# Swapping residues in a nanobody against a bacterial methyltransferase

Target, methyltransferase type 11 from Bacteria (possibly one domain of it): MFNSLLVRLFGFQATLHHGDALVWDRMRWITRRLRVTRNADRLLDVGCGSGAFTIGTARRGYRSLGLSWDERNQRVAQKRAALCNVQSATFEICDVRKLHERTDFIGAFDVVLCCENIEHILDDLALMKSMVNCLKPGGRLLLTTPHLHRIPQTFMDYGPFPDVEDGRHVRAGYNRAMLSELCALSGLTIEEFSFISGPISQSSAWLMWQIGRIHPLFGWAVALPLRPLPPLFDKLLMRRFGFAPFCIGLEAYKPRFSIASASKPAASAS

Starting binder, a 113-residue nanobody (VHH): DVQLQASGGGSVQAGGSLRLSCVASQNISSEDAMGWYRQVPGSQRERVALIGSRYIIYAGSVEGRFTISRDNAKNSIYLQMNNLKPEDSAVYYCRAELDDIYWGQGTQVTVSS

Computed backbone of the complex, before any changes:
């Protein structure tokens, strides 16, 4: 009810600040890399959750399809799209571990998003290969995931990490090296790595949660004025003072000509 | 700020072997990706081998002949190059993905037929 009222009064921007500063940072990162399109370029959002990025990219002219695991997220995503009057954002229930079975997706998308999803997947290489298969030649992958050495924010950030896919993270996170391995093995060329959500964003999210214990609207109201600070200062704080990012972002593209690689499991060299 | 010292290059007859070494000036761990690249003058550097946290990746042209290994206690990686061919002649560079990307100075490998 609270979220629906705010969307009615303040439009799509209100859907973003019901998440925390971390969600806002990821959306900013995505939108800076996705130009507004008039060609109705196709976008696949793998693990769309409640649909924020599917809707946000659709507002930039993409034909955006969001895939989620369960019906609750699907209903929330559809409700958000309807309240924001965004018809070019559509949603489908799909277990992303079975994405390779979608032969109708092969080579079909200009952009694939995979945000805060791959850390839930045991066979992350299989998921990467499936996403690359969905891309057109020259298509782009935008991926975000928790950084391996982030300061924990929620119970999901702590181990031990399960050996089963039950909605929890199955690993601590990712760094540049791990994502480089996945790209090399799946046939992606890396364009850029980014560190997302530095100490100001993390502190703002924590503050929003603490004040939201009193009332969620108060948490929201305190956090909203802080939103311009992370884009101004977080990158400097991470670079100059070594503060850990919460997320790592990857922009990669599918080459127009594939290059074969061979792999073996790494041996520990202790 | 990190320095990578590559060594072990030289001249060898086709079918011979060489072992390249690269020593990093700071600690490396199993979470870091390290690798060897090579460059023939006038061409782009190409990945020869990468040893990461979970996988070892070889270029198809060297699979079965080259072996990358890592000794974290010595902050070193190695490239054992067997059954060398004249087309393997290049400058070999080590590369580290630590807090940033670092390159070694390169070491020449020349394989005569």
């Amino acid at each position: 009810m609270f979220n629906s009222l705010l969307v009615r009064l303040f439009g799509f921007q209100a859907t973003l600040h019901h998440g925390d500063a971390l969600v806002w940072d990821r959306m900013r990162w995505i939108t800076r890399r996705l130009r507004v399109t008039r060609n109705a370029d196709r976008l696949l959002d793998v693990g769309c959750g409640s649909g924020a990025f599917t809707i946000g990219t659709a507002r930039r002219g993409y034909r955006s399809l969001g895939l989620s695991w369960d019906e609750r997220n699907q209903r929330v995503a559809q409700k958000r799209a309807a309240l924001c009057n965004v018809q070019s954002a559509t949603f489908e229930i799909c277990d992303v571990r079975k994405l390779h079975e979608r032969t109708d997706f092969i080579g079909a998308f200009d952009v694939v998003l995979c945000c805060e999803n791959i850390e839930h997947i045991l066979d992350d290489l299989a998921l990467m290969k499936s996403m690359v298969n969905c891309l057109k030649p020259g298509g782009r992958l935008l991926l975000t995931t928790p950084h391996l050495h982030r300061i924990p924010q929620t119970f999901m950030d702590y181990g031990p990490f399960p050996d089963v896919e039950d909605g929890r993270h199955v690993r601590a996170g990712y760094n540049r090296a791990m994502l480089s391995e996945l790209c090399a093995l799946s046939g992606l060329t890396i364009e850029e790595f980014s560190f997302i959500s530095g100490p100001i964003s993390q502190s703002s999210a924590w503050l929003m949660w603490q004040i939201g214990r009193i009332h969620p609207l108060f948490g929201w109201a305190v956090a909203l004025p802080l939103r311009p600070l992370p884009p101004l200062f977080d990158k400097l704080l991470m670079r100059r003072f070594g503060f850990a990012p919460f997320c790592i972002g990857l922009e990669a593209y599918k080459p127009r000509f594939s290059i074969a690689s061979a792999s073996k499991p790494a041996a520990s060299a202790s | 700020d990190v320095q990578l010292q590559a060594s072990g290059g030289g001249s060898v007859q086709a079918g011979g072997s060489l072992r390249l070494s690269c020593v990093a000036s700071q600690n490396i761990s199993s979470e870091d990706a390290m690798g060897w690249y090579r460059q023939v003058p006038g061409s782009q550097r190409e990945r020869v081998a990468l040893i990461g946290s979970r996988y070892i990746i070889y270029a198809g042209s060297v699979e079965g002949r080259f072996t990358i290994s890592r000794d974290n206690a010595k902050n070193s990686i190695y490239l054992q190059m067997n059954n060398l061919k004249p087309e393997d002649s290049a400058v070999y560079y080590c590369r580290a993905e630590l807090d940033d990307i670092y390159w070694g100075q390169g070491t020449q490998v020349t394989v005569s037929s």

Enzymes of this family transfer methyl groups onto other molecules. The site considered here is formed by a target helix running from Arg176 to Leu185, the strand stretches Thr189 to Glu191 and Phe193 to Phe195, and nearby loops that include Gly187, Leu188, Arg256 and Ala266. It offers small and greasy helix residues (Ala177, Ala184, Leu185) beside charged ones (Arg176, Glu181).

In the starting model, the binder's second loop, CDR2, lies along this helix. Binder Ser53, Arg54 and Tyr55 all hydrogen-bond to target Glu181, while binder Ile57 rests on target Leu185. CDR1 contributes binder Glu31 and Ala33, near target Asn175 and Ala177. CDR3 contributes binder Glu97 and Asp99, which hydrogen-bond to target Ser180 and Arg176.

Nothing described here was made or tested in a laboratory: the structures and the effects on binding are all computed. Residues are numbered sequentially along each chain, not by an antibody scheme. Each trial is compared with the reference, the best design so far, which at first is the starting binder.

## Trial 1: Ala33Pro

Ala33 sits in CDR1. Replacing it with proline gave a poorer predicted binder, and the reference stayed as it was. The alanine had rested against target Ala177, a meeting of two small nonpolar side chains. The proline variant produced no reliable model of the complex, so its new contacts cannot be read. Proline is bulkier and more rigid than alanine, and either property may have been unwelcome here.

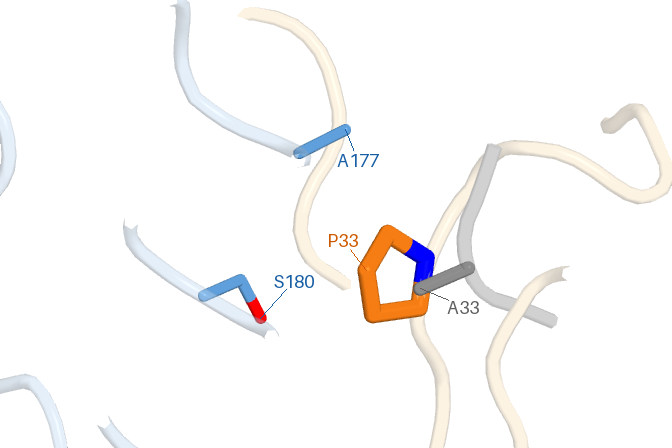
Close-up of Ala33Pro with target residues Ala177 and Ser180; the old side chain is gray, the new one orange and the target's residues blue. These views use one predicted model apiece and draw its polar contacts as dashes; a bond that most other predictions lack is treated as absent in the text.

## Trial 2: Ile57Val

Ile57 is near the end of CDR2. Shortening it to valine was predicted to be neutral, so the reference kept its isoleucine. Ile57 had lain against target Leu185; Val57 covered both Leu185 and its neighbor Ala184. The two side chains are both branched and nonpolar, which probably explains why the exchange cost so little.

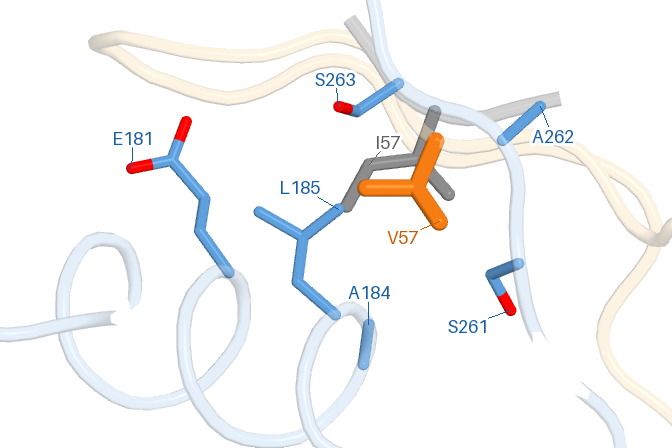
Close-up of Ile57Val with target residues Glu181, Ala184, Leu185, Ser261, Ala262 and Ser263.

## Trial 3: Gly52Trp

Gly52 is in CDR2, just ahead of the residues that meet target Glu181. Tryptophan in its place was expected to reduce affinity by a large margin, and the swap was dropped. The glycine had made only marginal contact with target Glu181 and Ala266. No dependable model emerged for the variant, but a likely reason is size: the largest natural side chain was put where there had been none.

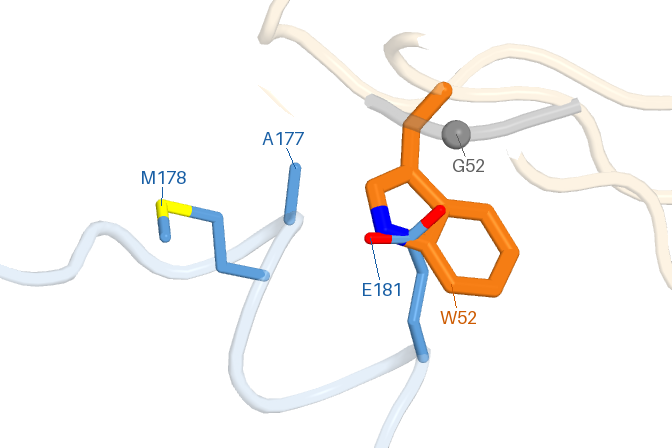
Close-up of Gly52Trp, the variant laid onto the earlier design's pose, with target residues Ala177, Met178 and Glu181.

## Trial 4: Ala33Val

This trial returned to CDR1 position 33, now with valine. The modelled interaction got weaker, and Ala33 was retained. Valine is nonpolar like alanine, so a loss of greasy character cannot be the explanation. It is larger, as proline is, which suggests that space beside target Ala177 was limited. That remains an inference, since the variant's placement on the target was unreliable.

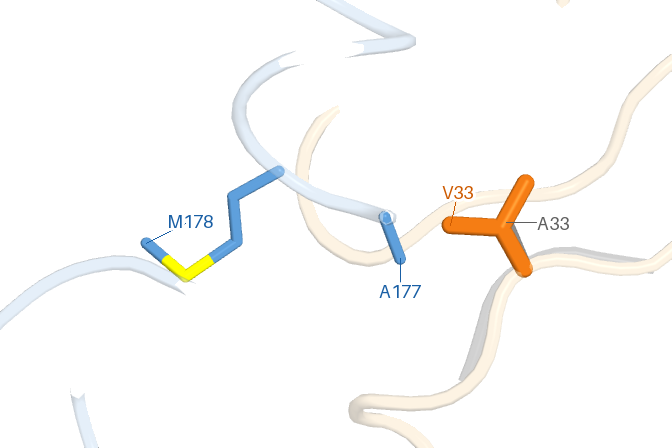
Close-up of Ala33Val, the variant laid onto the earlier design's pose, with target residues Ala177 and Met178.

## Trial 5: Arg54Asn

Arg54 sits in the middle of CDR2. Its replacement by asparagine was predicted to be strongly deleterious, so the reference did not change. The arginine had formed a salt bridge with target Asp124, although target Arg171, of like charge, was also close. Its backbone had hydrogen-bonded to target Glu181 and Ala266. Asparagine is polar but uncharged, so it could not replace the salt bridge, a plausible source of at least part of the loss. The variant's own contacts could not be established.

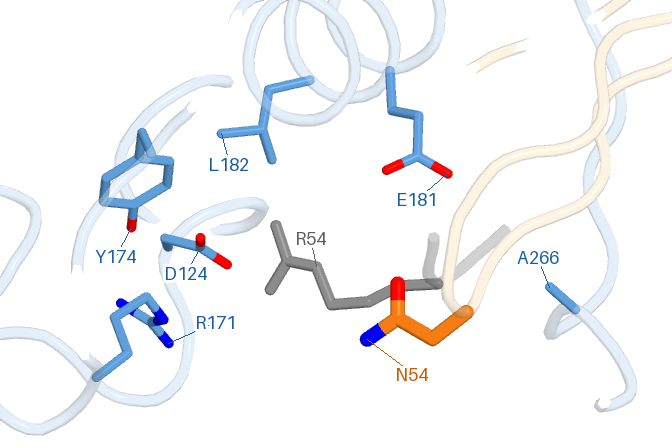
Close-up of Arg54Asn, the variant laid onto the earlier design's pose, with target residues Asp124, Arg171, Tyr174, Glu181, Leu182 and Ala266.

## Trial 6: Ser53Gly

Ser53 is the CDR2 residue just before Arg54. Cutting it back to glycine was predicted to impair binding severely, and the serine stayed. Ser53 had reached target Glu181 twice, through its backbone and through its side chain. Glycine has no side chain to make the second of these hydrogen bonds, which may account for some of the damage. The model of the variant was too uncertain to show whether the backbone bond survived.

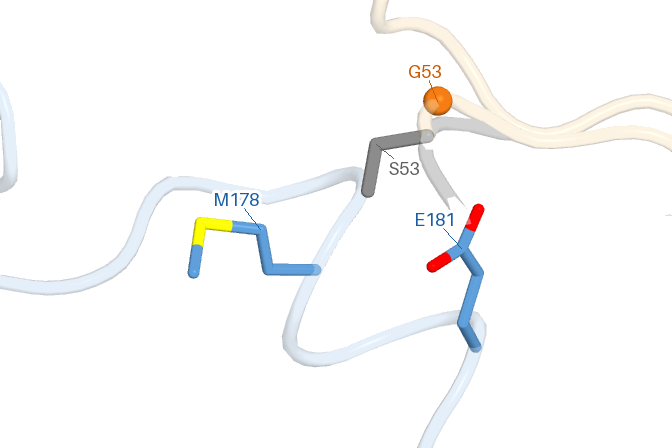
Close-up of Ser53Gly with target residues Met178 and Glu181.

## Trial 7: Ile57Thr

Back at position 57 in CDR2, threonine was tried in place of isoleucine. It made a poorer predicted binder and was not carried forward. Threonine is close to valine in size and shape but carries a hydroxyl group. Since valine had been tolerated, the polarity next to target Leu185 is the likelier problem. The variant had no trustworthy pose against which to check this.

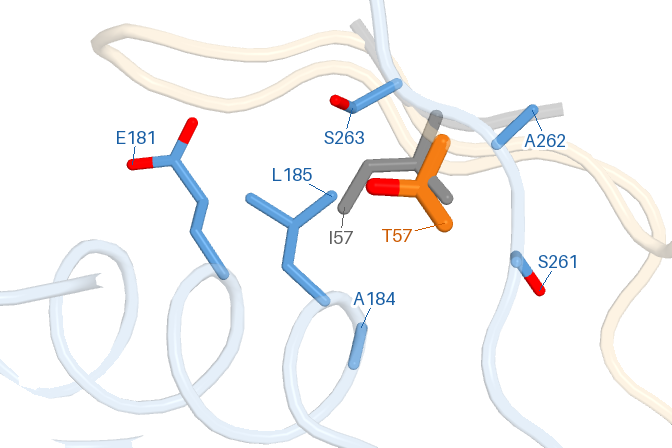
Close-up of Ile57Thr with target residues Glu181, Ala184, Leu185, Ser261, Ala262 and Ser263.

## Trial 8: Ile57Ser

Serine at the same position was also expected to reduce affinity, and Ile57 remained in the reference. Serine is both smaller and more polar than isoleucine, so it offers target Leu185 little nonpolar surface. Here too the modelling left the variant's contacts unresolved.

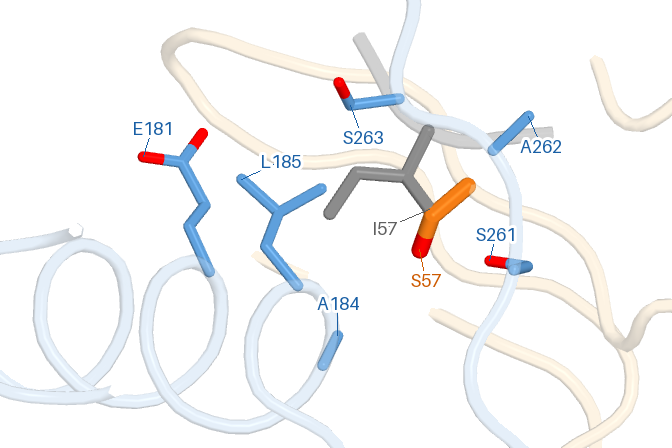
Close-up of Ile57Ser with target residues Glu181, Ala184, Leu185, Ser261, Ala262 and Ser263.

## Trial 9: Glu97Pro

Glu97 belongs to CDR3. Exchanging it for proline was predicted to be deleterious, and the reference kept the glutamate. Glu97 had hydrogen-bonded to target Ser180. Proline's side chain is nonpolar and cannot form that bond, a reasonable explanation for the decline, though no clear pose was available to confirm it.

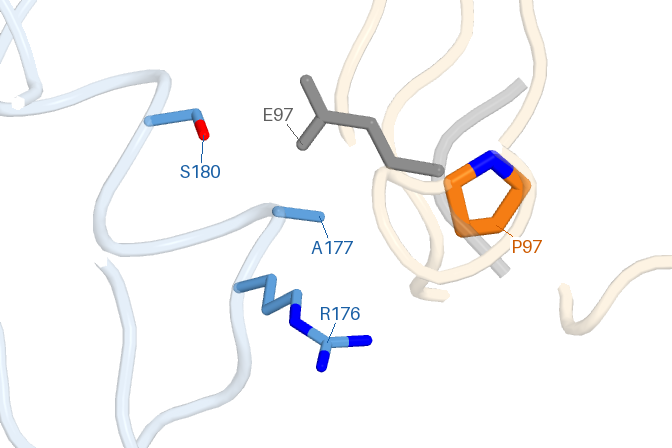
Close-up of Glu97Pro, the variant laid onto the earlier design's pose, with target residues Arg176, Ala177 and Ser180.

## Trial 10: Arg54Leu

Leucine at CDR2 position 54 weakened the modelled interaction, so Arg54 stayed. The drop was plain, but smaller than the one seen with asparagine. Leucine, like asparagine, lacks the positive charge that had paired with target Asp124, and this is the simplest reason for both losses. Why asparagine fared worse is not something the contacts explain, as neither variant was placed with confidence.

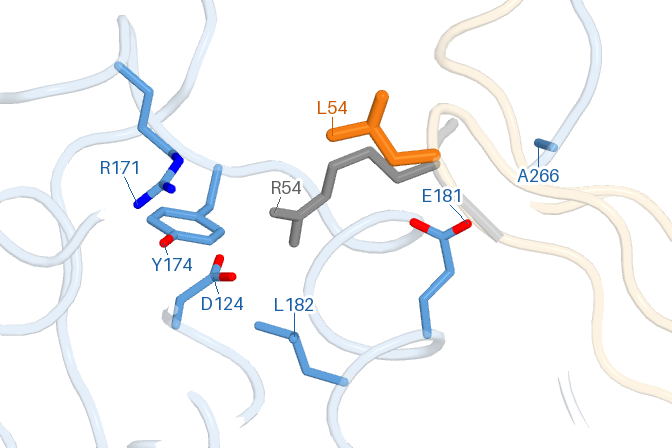
Close-up of Arg54Leu, the variant laid onto the earlier design's pose, with target residues Asp124, Arg171, Tyr174, Glu181, Leu182 and Ala266.

## Trial 11: Ser53Pro

Proline at CDR2 position 53 gave a far better predicted binder, and the reference now carried Pro53. The two hydrogen bonds from Ser53 to target Glu181 disappeared. In their place, the proline lay against target Ala177, Met178 and Glu181, and binder Glu97 came into contact with target Arg176. Nonpolar contact with the helix may have outweighed the lost hydrogen bonds, though the contacts alone do not account for so large a gain.

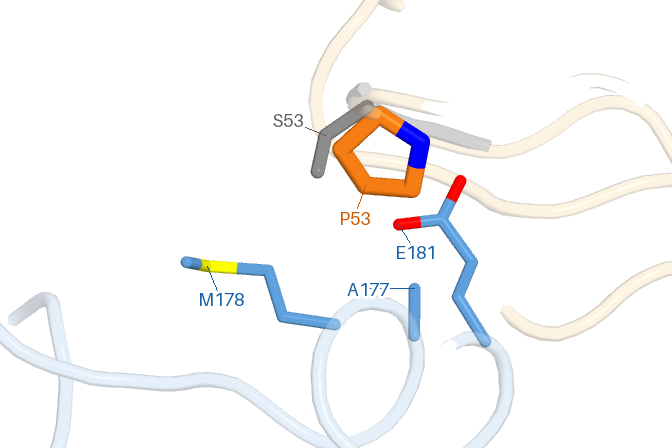
Close-up of Ser53Pro with target residues Ala177, Met178 and Glu181.

## Trial 12: Asp100Pro

Asp100 is in CDR3. Its swap to proline was predicted to improve binding, and the reference became the Ser53Pro/Asp100Pro design. In the previous reference, Asp100 had formed a salt bridge with target Arg176; Pro100 made no steady contact with the target at all. The benefit therefore appears to be indirect. The binder shifted, and Asp32 in CDR1 took over the salt bridge to Arg176, while framework residue Gln44 gained packing and a hydrogen bond to target Arg256. In exchange, Glu31 lost its hydrogen bonds to target His149 and Asn175, and Ala33 left target Ala177.

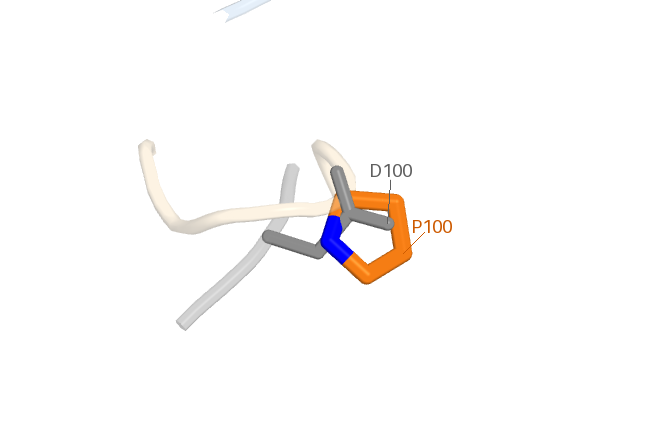
Close-up of Asp100Pro, the old binder laid onto the new pose; no target residue is close enough to be drawn.

## Trial 13: Pro53Ala

With the new reference in place, CDR2 position 53 was changed from proline to alanine. The result was a poorer predicted binder, and Pro53 stayed. The proline had touched target Ala177 and Glu181; the alanine held no steady contact. The pose moved as well, costing Gln44 its packing on target Arg256, Arg47 its hydrogen bond to the backbone of Ala184, and Leu50 its contact with Glu181. Alanine probably offers too little surface to replace proline.

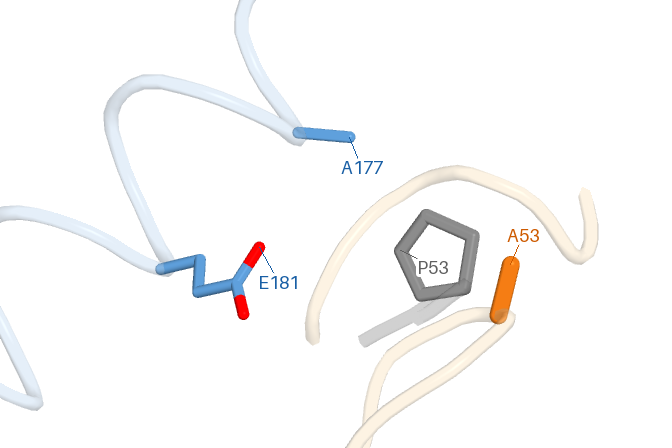
Close-up of Pro53Ala with target residues Ala177 and Glu181.

## Trial 14: Pro53Gln

Glutamine at position 53 was predicted to be neutral, and the reference was left alone. Proline's packing gave way to a backbone hydrogen bond from Gln53 to target Glu181. As the pose shifted, Arg54 and Ile56 gained backbone hydrogen bonds to Ala266 and Lys264, and Ile56 also packed on Ala266, while Leu50 and Ile57 lost contact with Glu181. These gains and losses seem to have roughly balanced.

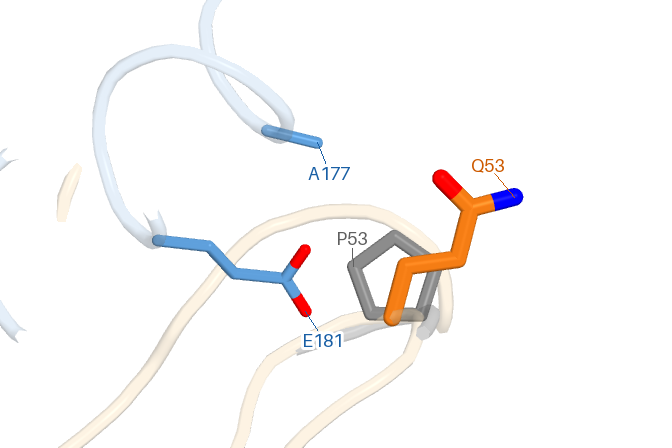
Close-up of Pro53Gln with target residues Ala177 and Glu181.

## Trial 15: Pro53Ser

This swap restored the original serine while keeping Pro100. Predicted binding hardly changed, and Pro53 was retained. Ser53 regained a backbone hydrogen bond to target Glu181, and Glu31 made new contacts with His149 and Ala177. Against that, Gln44 lost its contacts with Arg256, and Arg47 its hydrogen bond to the backbone of Ala184. Proline's large advantage over serine was thus not seen once Pro100 was present.

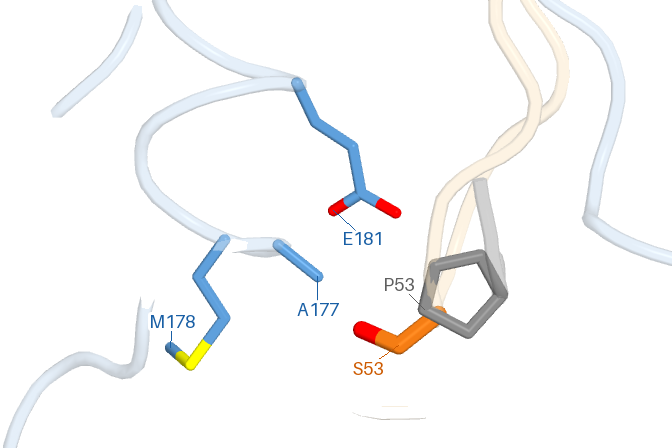
Close-up of Pro53Ser with target residues Ala177, Met178 and Glu181.

## Trial 16: Ile57Tyr

Tyrosine in place of CDR2 Ile57 was expected to reduce affinity, so the isoleucine remained. In the current reference, Ile57 touched target Glu181, Ala184 and Leu185. Tyr57 still met Ala184 and Leu185 but not Glu181, and the binder settled in a different pose. A large aromatic ring with a hydroxyl group may simply suit this spot less well than a compact nonpolar side chain.

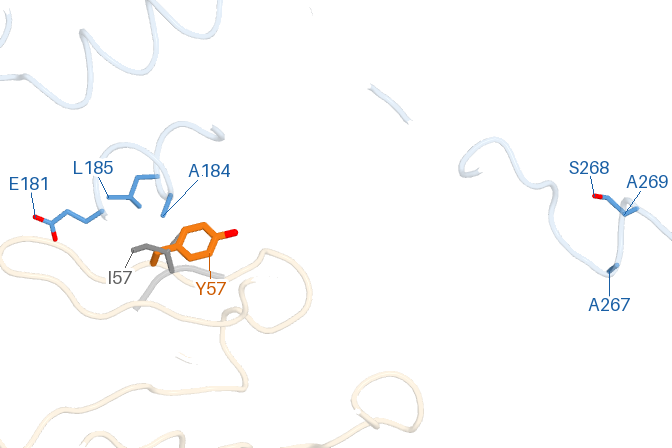
Close-up of Ile57Tyr with target residues Glu181, Ala184, Leu185, Ala267, Ser268 and Ala269.

## Trial 17: Arg54Asn

Asparagine at position 54 was tried again, this time in the Pro53/Pro100 reference. The swap was once more predicted to impair binding badly, and Arg54 was kept. The arginine's salt bridge now went to target Glu181, which its backbone also hydrogen-bonded. Uncharged asparagine cannot supply that salt bridge, which fits the earlier losses at this position. No firm pose was found for the variant.

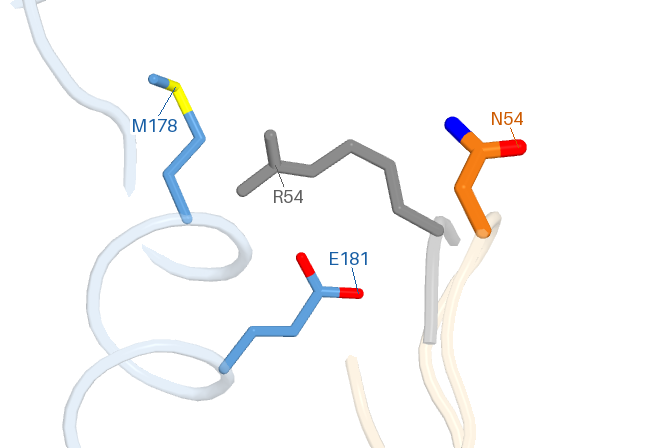
Close-up of Arg54Asn, the variant laid onto the earlier design's pose, with target residues Met178 and Glu181.

## The final design

The best design overall was the starting nanobody with Ser53Pro/Asp100Pro, a far better predicted binder than the original: DVQLQASGGGSVQAGGSLRLSCVASQNISSEDAMGWYRQVPGSQRERVALIGPRYIIYAGSVEGRFTISRDNAKNSIYLQMNNLKPEDSAVYYCRAELDPIYWGQGTQVTVSS

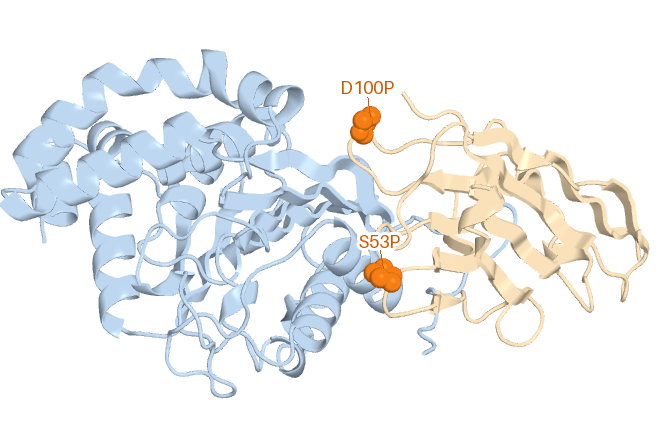
The whole final complex, with the target pale blue, the binder pale orange and the side chains that differ from the start shown as orange spheres.

## What this target wants from a binder

The predictions favor a CDR2 that lies along the target helix around Ala177, Glu181, Ala184 and Leu185. Position 54 should stay arginine: both uncharged replacements lost, and its positive charge suits the acidic residues within reach, Asp124 or Glu181 depending on the pose. Position 57 calls for a compact, branched, nonpolar side chain. Isoleucine and valine were about equal, while threonine, serine and tyrosine all fell behind.

Position 53 depends more on context. Proline was much better than serine in the original design, but proline, serine and glutamine were nearly equivalent once Pro100 was present. Glycine and alanine, each tried in only one of the two settings, did poorly. At position 52, the one test argues against tryptophan.

In CDR1, the predictions favor keeping position 33 as small as alanine, although this was tested only before the binder shifted. Asp32 is worth keeping as an acidic partner for target Arg176. In CDR3, Glu97 suits target Ser180, and proline is a poor substitute. Proline at position 100 helped without steady contact of its own, so its value probably lies in how the whole binder sits. Proline is no general remedy, however, as it lost at positions 33 and 97.

Other contacts in the final model were never tested by a swap. Arg47 hydrogen-bonds to the backbone of target Cys183, Ala184 and Leu188, Leu50 packs on Glu181 and Ala184, and Asp99 and Ile101 pack on Phe193. They are sensible residues to preserve, but their importance is inferred from the model alone.